A binder to this site on rice Expansin-A25 faced a mixed chemical problem. The target presented aromatic and aliphatic side chains, which shed water when covered, among amides and backbone groups, which need hydrogen-bond partners if buried. All structures and effects on binding described here came from computational prediction, not from experiment.

Target sequence: WNKGTATFYGGADASGTMGGACGYGNLYTAGYGTNTAALSSVLFNDGWSCGQCYLIMCDAAATPQWCRAGAAVTITATNLCPPNWALPSNSGGWCNPPRPHFDMAEPAWLQIGIYKAGIIPVLYQQVKCWRQGGIRFTMGGFNFFELVLVSNVAGSGSVRSVSVKGGSTGWITLNRNWGANWQCNSGLVGQALSFAVTSTGGQTLYIYNVVPSWWSFGMTFTSNQQFSY

Starting nanobody: QWQLVESGGGLVQAGGSLRLSCTASGFTIRYINMGWYRQTAGNEREWVAWISPGGNTAYADSVKGRFTISRDNAKNTVYLQMNSLKPEDTAVYYCAAAKDWRNLELDNLYWGQGTPVTVSS

Residues were numbered sequentially along each chain, not by an antibody scheme. At the start, the binder's CDR1 lay against target Leu80, Asn177 and Trp178, CDR2 covered Phe142, Phe145 and the stretch from Asn175 to Trp178, and CDR3 reached from Gly23 to Gly141. Each step modified the best design so far, called the parent, and was compared with it.

## Step 1: W101F/R102I

The CDR3 pair W101F/R102I greatly improved predicted binding. Binder Trp101 had touched target Ala21, Gly23 and Trp178; Phe101 left Ala21 and added Leu147 and Asn181. Binder Arg102 had hydrogen-bonded to target Asn181 and the backbone of Thr138 and Met139. Ile102 gave up those bonds and a contact with Leu149, lay against Thr138 and Gly140, and kept the backbone hydrogen bond to Gly141. This step alone could not apportion the credit, and both substitutions were carried forward.

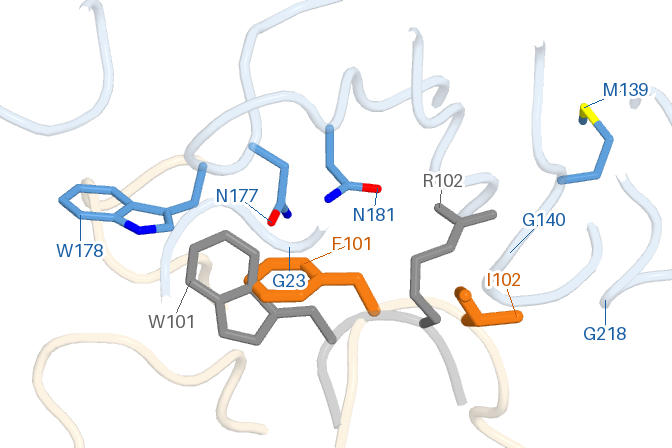
W101F/R102I, with old side chains in gray, new ones in orange, and target residues including Met139, Gly140 and Trp178 in blue. Here and below, any dashes link polar atoms that lie close in one sampled model; only those that persist from model to model count as bonds in the text.

## Step 2: F101W

The reversion F101W left predicted binding essentially unchanged. Binder Trp101 kept the phenylalanine's contacts with target Gly23, Leu147, Trp178 and Asn181, and added a hydrogen bond to Asn177. Because this variant differed from the start only by R102I, that substitution evidently supplied most of the earlier gain, perhaps by avoiding the cost of partly burying a charge. The parent kept Phe101.

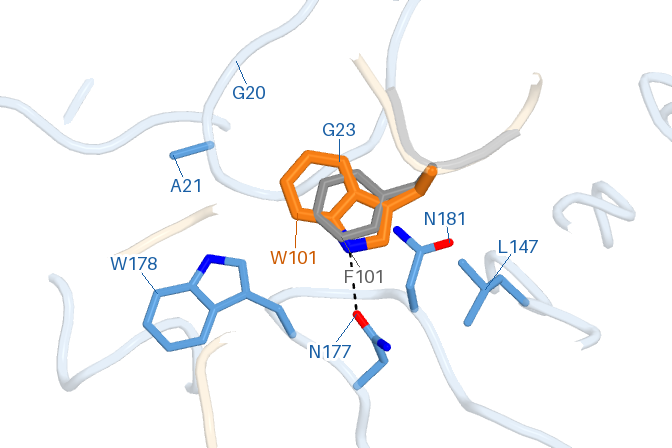
F101W beside target Gly23, Leu147, Asn177 and Trp178.

## Step 3: W50I/F101I

W50I/F101I was predicted to destabilize the complex strongly and was discarded. In the binder's CDR2, Trp50 had spanned target Phe142 and Phe145, whereas Ile50 reached only Phe145. In CDR3, Ile101 lost the contact with target Leu147. With two aromatic side chains removed together, either could have been responsible.

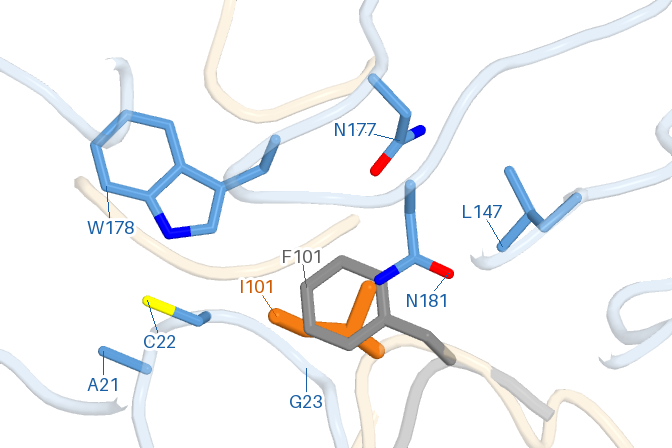
F101I, one of the pair, near target Gly23, Leu147 and Trp178.

## Step 4: F101R

F101R was far inferior by the score. Binder Arg101 still met target Gly23 and Trp178 and formed a hydrogen bond to the Ala21 backbone, but it left Leu147 and Asn181. Its neighbour Ile102 also shifted off target Thr138 and Gly140. A flexible, charged chain was probably a poor replacement for a flat ring on this largely nonpolar patch.

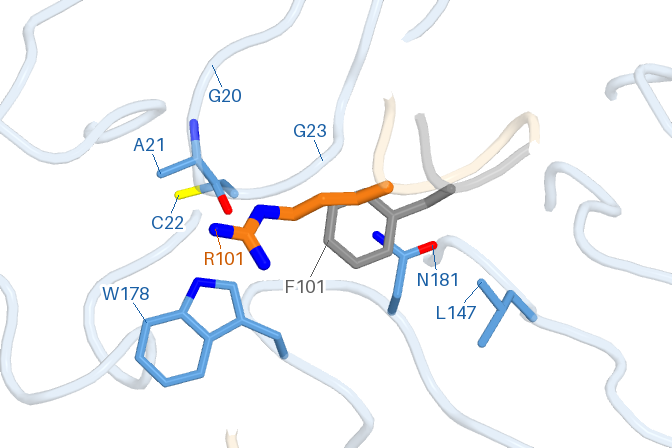
F101R with target Ala21, Gly23, Leu147 and Trp178.

## Step 5: P53M

Predicted binding fell sharply with P53M in CDR2. Binder Pro53 had rested against target Trp178, a common pairing of a proline ring with an indole. The methionine variant could not be placed reliably, so its contacts were unknown. Losing proline's compact shape or its restraint on the loop were both plausible causes.

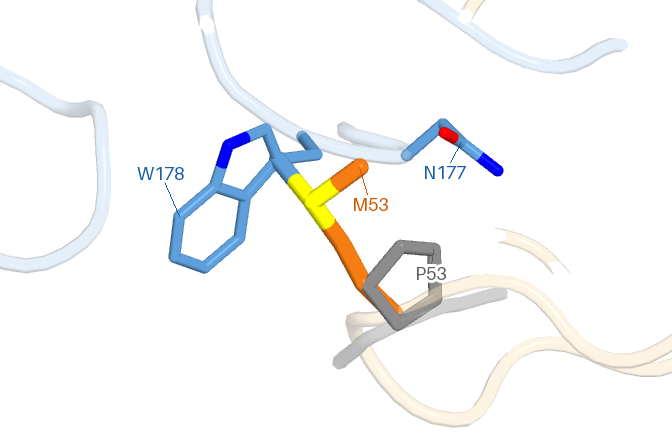
P53M next to target Asn177 and Trp178.

## Step 6: Y31V

Y31V in CDR1 was expected to leave affinity about the same. Binder Tyr31 had contacted target Leu80 and Trp178, and Val31 kept Trp178 while exchanging Leu80 for Ala21. A small hydrophobic group therefore seemed sufficient here, but it offered no advantage, and Tyr31 stayed.

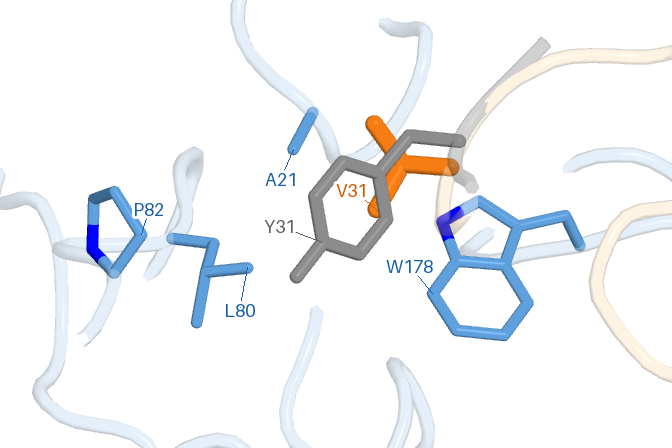
Y31V among target Ala21, Leu80, Pro82 and Trp178.

## Step 7: T57L/A58I

The CDR2 pair T57L/A58I greatly reduced predicted binding. In the parent, the backbone of Thr57 hydrogen-bonded to target Gln183 and Asn185, while Ala58 sat against target Phe145. The variant gave no trustworthy arrangement to inspect. Added bulk may have prevented the close approach that backbone bonds require, though neither substitution could be blamed individually.

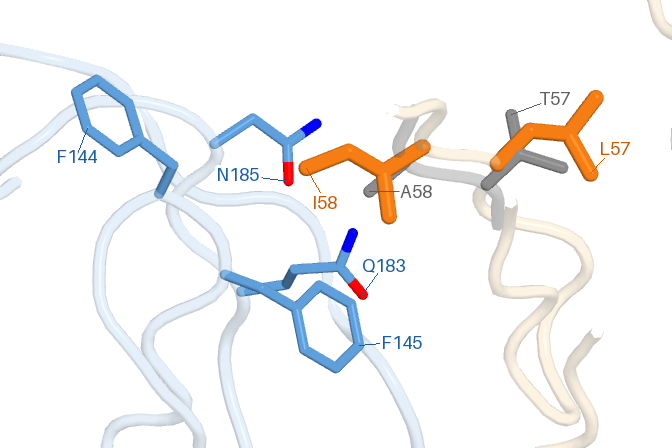
T57L/A58I with target Phe144, Phe145, Gln183 and Asn185.

## Step 8: P53W

P53W was predicted to destabilize the complex severely. It replaced the binder's small ring beside target Trp178 with the largest side chain available, and the resulting geometry was too uncertain to interpret. Two indoles can stack in principle, but only if space and backbone conformation allow it.

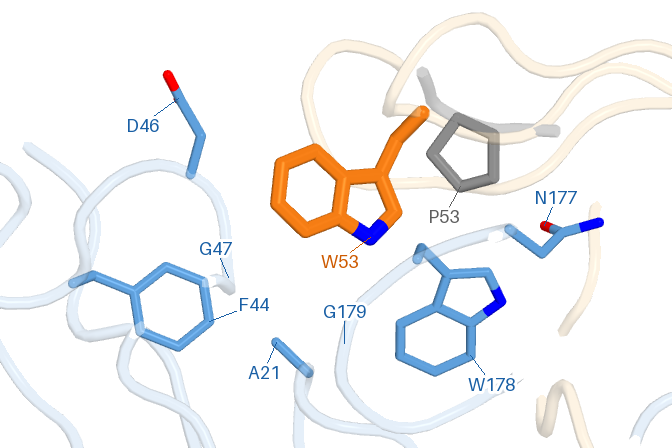
P53W near target Phe44, Asp46, Asn177 and Trp178.

## Step 9: T57Y

T57Y was probably inferior by the score and was not adopted. Binder Tyr57 preserved the hydrogen bonds to target Gln183 and Asn185, which used its backbone, and binder Phe101 gained a contact with target Asn177. The contacts did not explain the apparent decline.

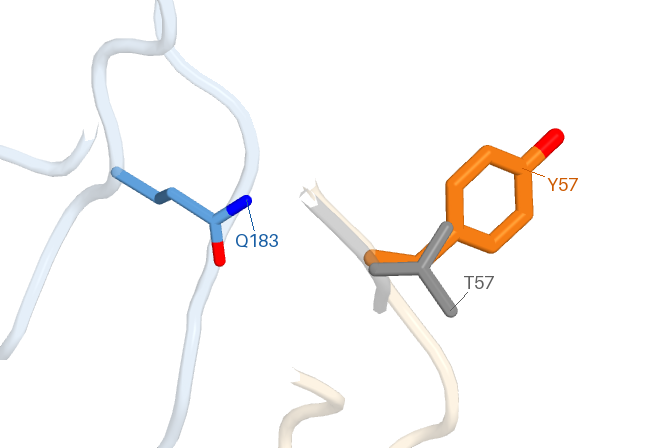
T57Y beside target Gln183.

## Step 10: F101I

On its own, F101I was expected to reduce affinity greatly. Binder Ile101 retained target Gly23 and Asn181 but lost Leu147 and Trp178, the large hydrophobic partners of Phe101. A short, branched chain apparently could not bridge them as a ring did. This substitution was thus enough to account for the loss in step 3.

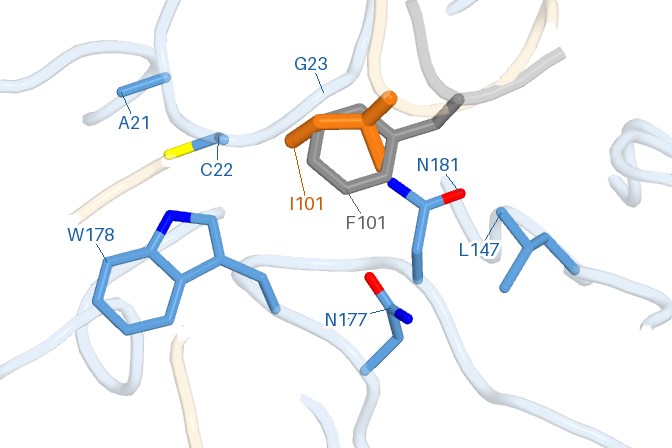
F101I with target Gly23, Leu147, Trp178 and Asn181.

## Step 11: F101Y

F101Y added a hydroxyl, and predicted binding was greatly reduced. Binder Tyr101 hydrogen-bonded to target Trp178 and the Ala21 backbone and lay along Ala21 to Gly23, losing Leu147 and Asn181. Satisfying the hydroxyl may have drawn the ring out of position. Tyrosine, arginine and isoleucine had all lost Leu147, whereas the tolerated tryptophan had kept it, suggesting that this contact mattered more than aromaticity alone.

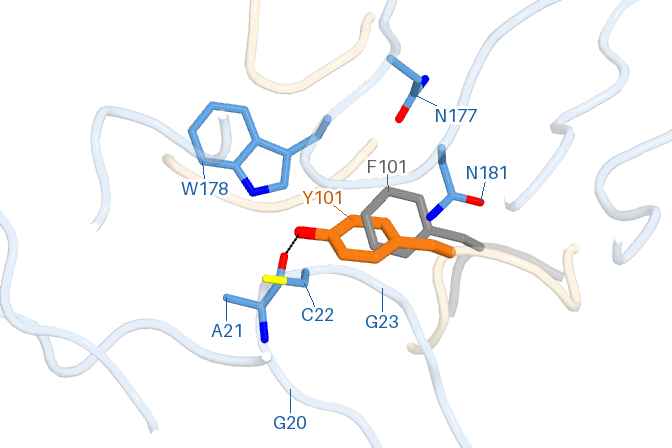
F101Y alongside target Ala21, Cys22, Gly23 and Trp178.

## Step 12: P53Y

By the score, P53Y was far inferior to the parent. No dependable model showed what replaced the contact between binder Pro53 and target Trp178. Methionine, tryptophan and tyrosine each added bulk and freed the backbone, so the two effects could not be separated.

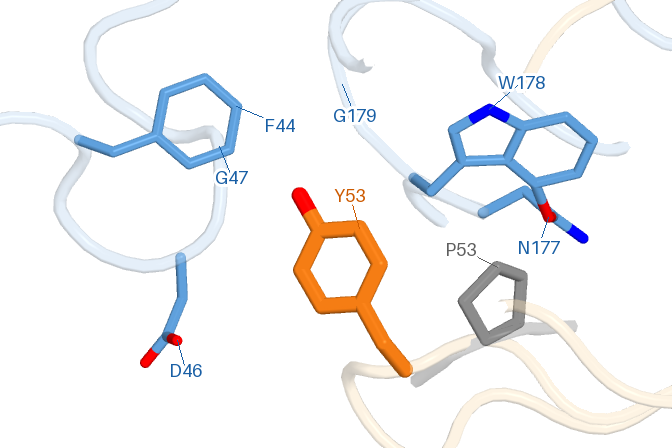
P53Y near target Phe44, Asp46 and Trp178.

## Step 13: N33L

N33L in CDR1 was predicted to destabilize the complex markedly. Binder Asn33 had hydrogen-bonded to target Asn177; leucine, similar in size but nonpolar, touched Phe145 instead. Binder Thr57 also lost its bond to target Asn185, and binder Phe101 its contact with target Leu147. The amide may therefore have helped align the wider interface.

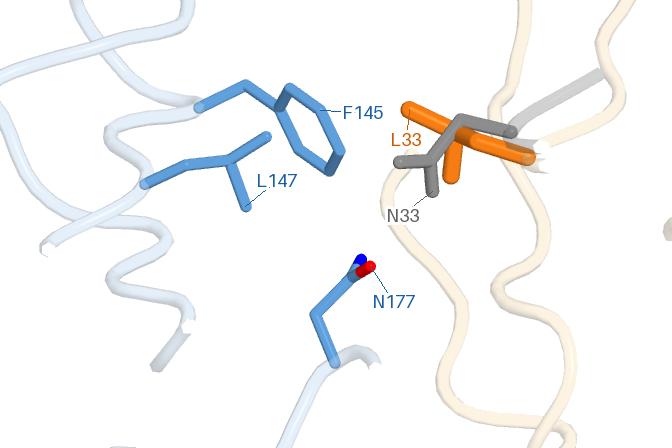
N33L with target Phe145, Leu147 and Asn177.

## Step 14: S52A

S52A in CDR2 slightly improved predicted binding. Binder Ala52 stayed against target Asn177 but lacked serine's hydrogen bond to that residue's backbone. Meanwhile, binder Asn56 gained contact with target Asn175, and binder Phe101 with Asn177. The hydroxyl's bond may not have repaid the cost of removing its water, or the smaller group may have allowed a closer fit. This variant became the parent.

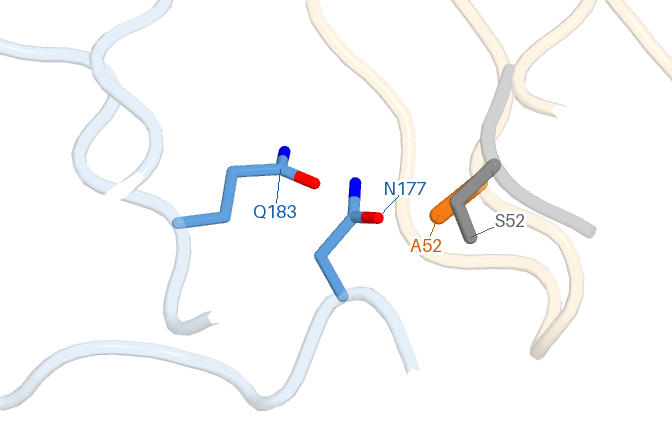
S52A beside target Asn177 and Gln183.

## Step 15: L104M

With L104M in CDR3, predicted binding was about unchanged. Binder Met104 covered target Gly141, Phe142 and Phe145 just as leucine had, consistent with their similar size and hydrophobicity. Elsewhere, binder Phe101 gained a backbone hydrogen bond to target Gly141, while the losses included the salt bridge from binder Arg30 to target Asp46. Leu104 was retained.

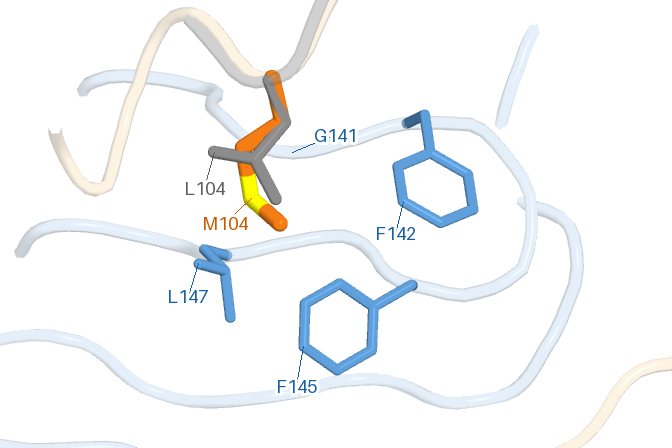
L104M against target Gly141, Phe142 and Phe145.

## Step 16: W50I

W50I alone was expected to enhance affinity slightly and was carried forward. Binder Ile50 kept the contact with target Phe145 and gave up Phe142, which binder Trp47 and Leu104 still covered. The contacts gave no clear reason for the gain. The result showed how a harmful partner, as in step 3, could obscure an acceptable substitution, although the parent had since acquired Ala52.

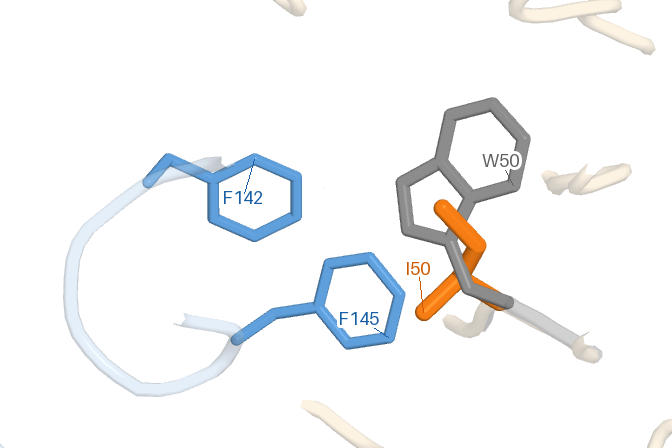
W50I next to target Phe142 and Phe145.

## Step 17: N56T

N56T in CDR2 was level with the parent by the score. Like asparagine, binder Thr56 touched target Asn175 and hydrogen-bonded to the Arg176 backbone, and it also reached Gln183. Framework Trp47 gained contacts with target Phe144 and Phe145. Either small polar residue appeared adequate, and Asn56 remained.

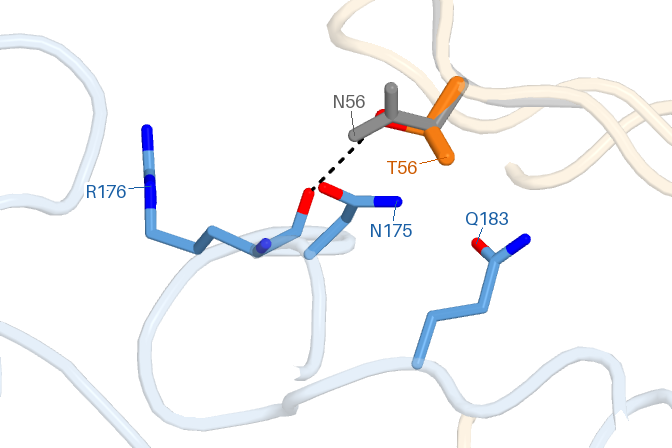
N56T with target Asn175, Arg176 and Gln183.

## Step 18: F101W

Repeated on the updated parent, F101W again left predicted binding essentially unchanged. Binder Trp101 held target Gly23, Leu147, Trp178 and Asn181, and its extra hydrogen bond to Asn177 brought no clear benefit. Phe101 was kept.

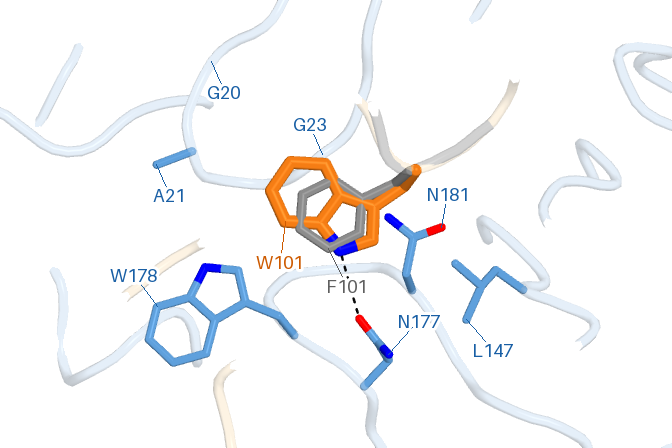
F101W among target Gly23, Leu147, Asn177, Trp178 and Asn181.

## The resulting design and its interface

The best design came from step 16 and carried W50I/S52A/W101F/R102I. Its predicted binding was greatly improved over the start, and its interface was modelled with confidence.

Final sequence: QWQLVESGGGLVQAGGSLRLSCTASGFTIRYINMGWYRQTAGNEREWVAIIAPGGNTAYADSVKGRFTISRDNAKNTVYLQMNSLKPEDTAVYYCAAAKDFINLELDNLYWGQGTPVTVSS

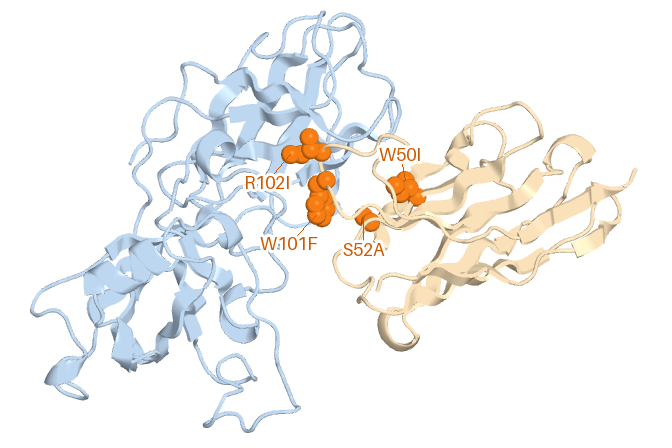
The final complex, with the target in pale blue, the binder in pale orange, and the side chains changed by W50I/S52A/W101F/R102I as orange spheres.

The predictions favored a hydrophobic CDR3 face: phenylalanine or tryptophan at binder position 101 to bridge target Leu147 and Trp178, isoleucine over arginine at 102 beside target Thr138, and leucine or methionine at 104 over target Phe142 and Phe145. In CDR2 they strongly favored Pro53 against target Trp178, with slight preferences for the smaller Ile50 and Ala52. In CDR1, position 31 accepted tyrosine or valine.

Among polar contacts, they favored keeping binder Asn33 paired with target Asn177, a small polar residue at 56 by the target Arg176 backbone, and the Thr57 backbone bonded to target Gln183 and Asn185. They disfavored isoleucine, arginine or tyrosine at 101, large residues at 53, leucine at 33, and enlarging 57 and 58 together. Additional hydrogen bonds alone were a poor guide to predicted affinity.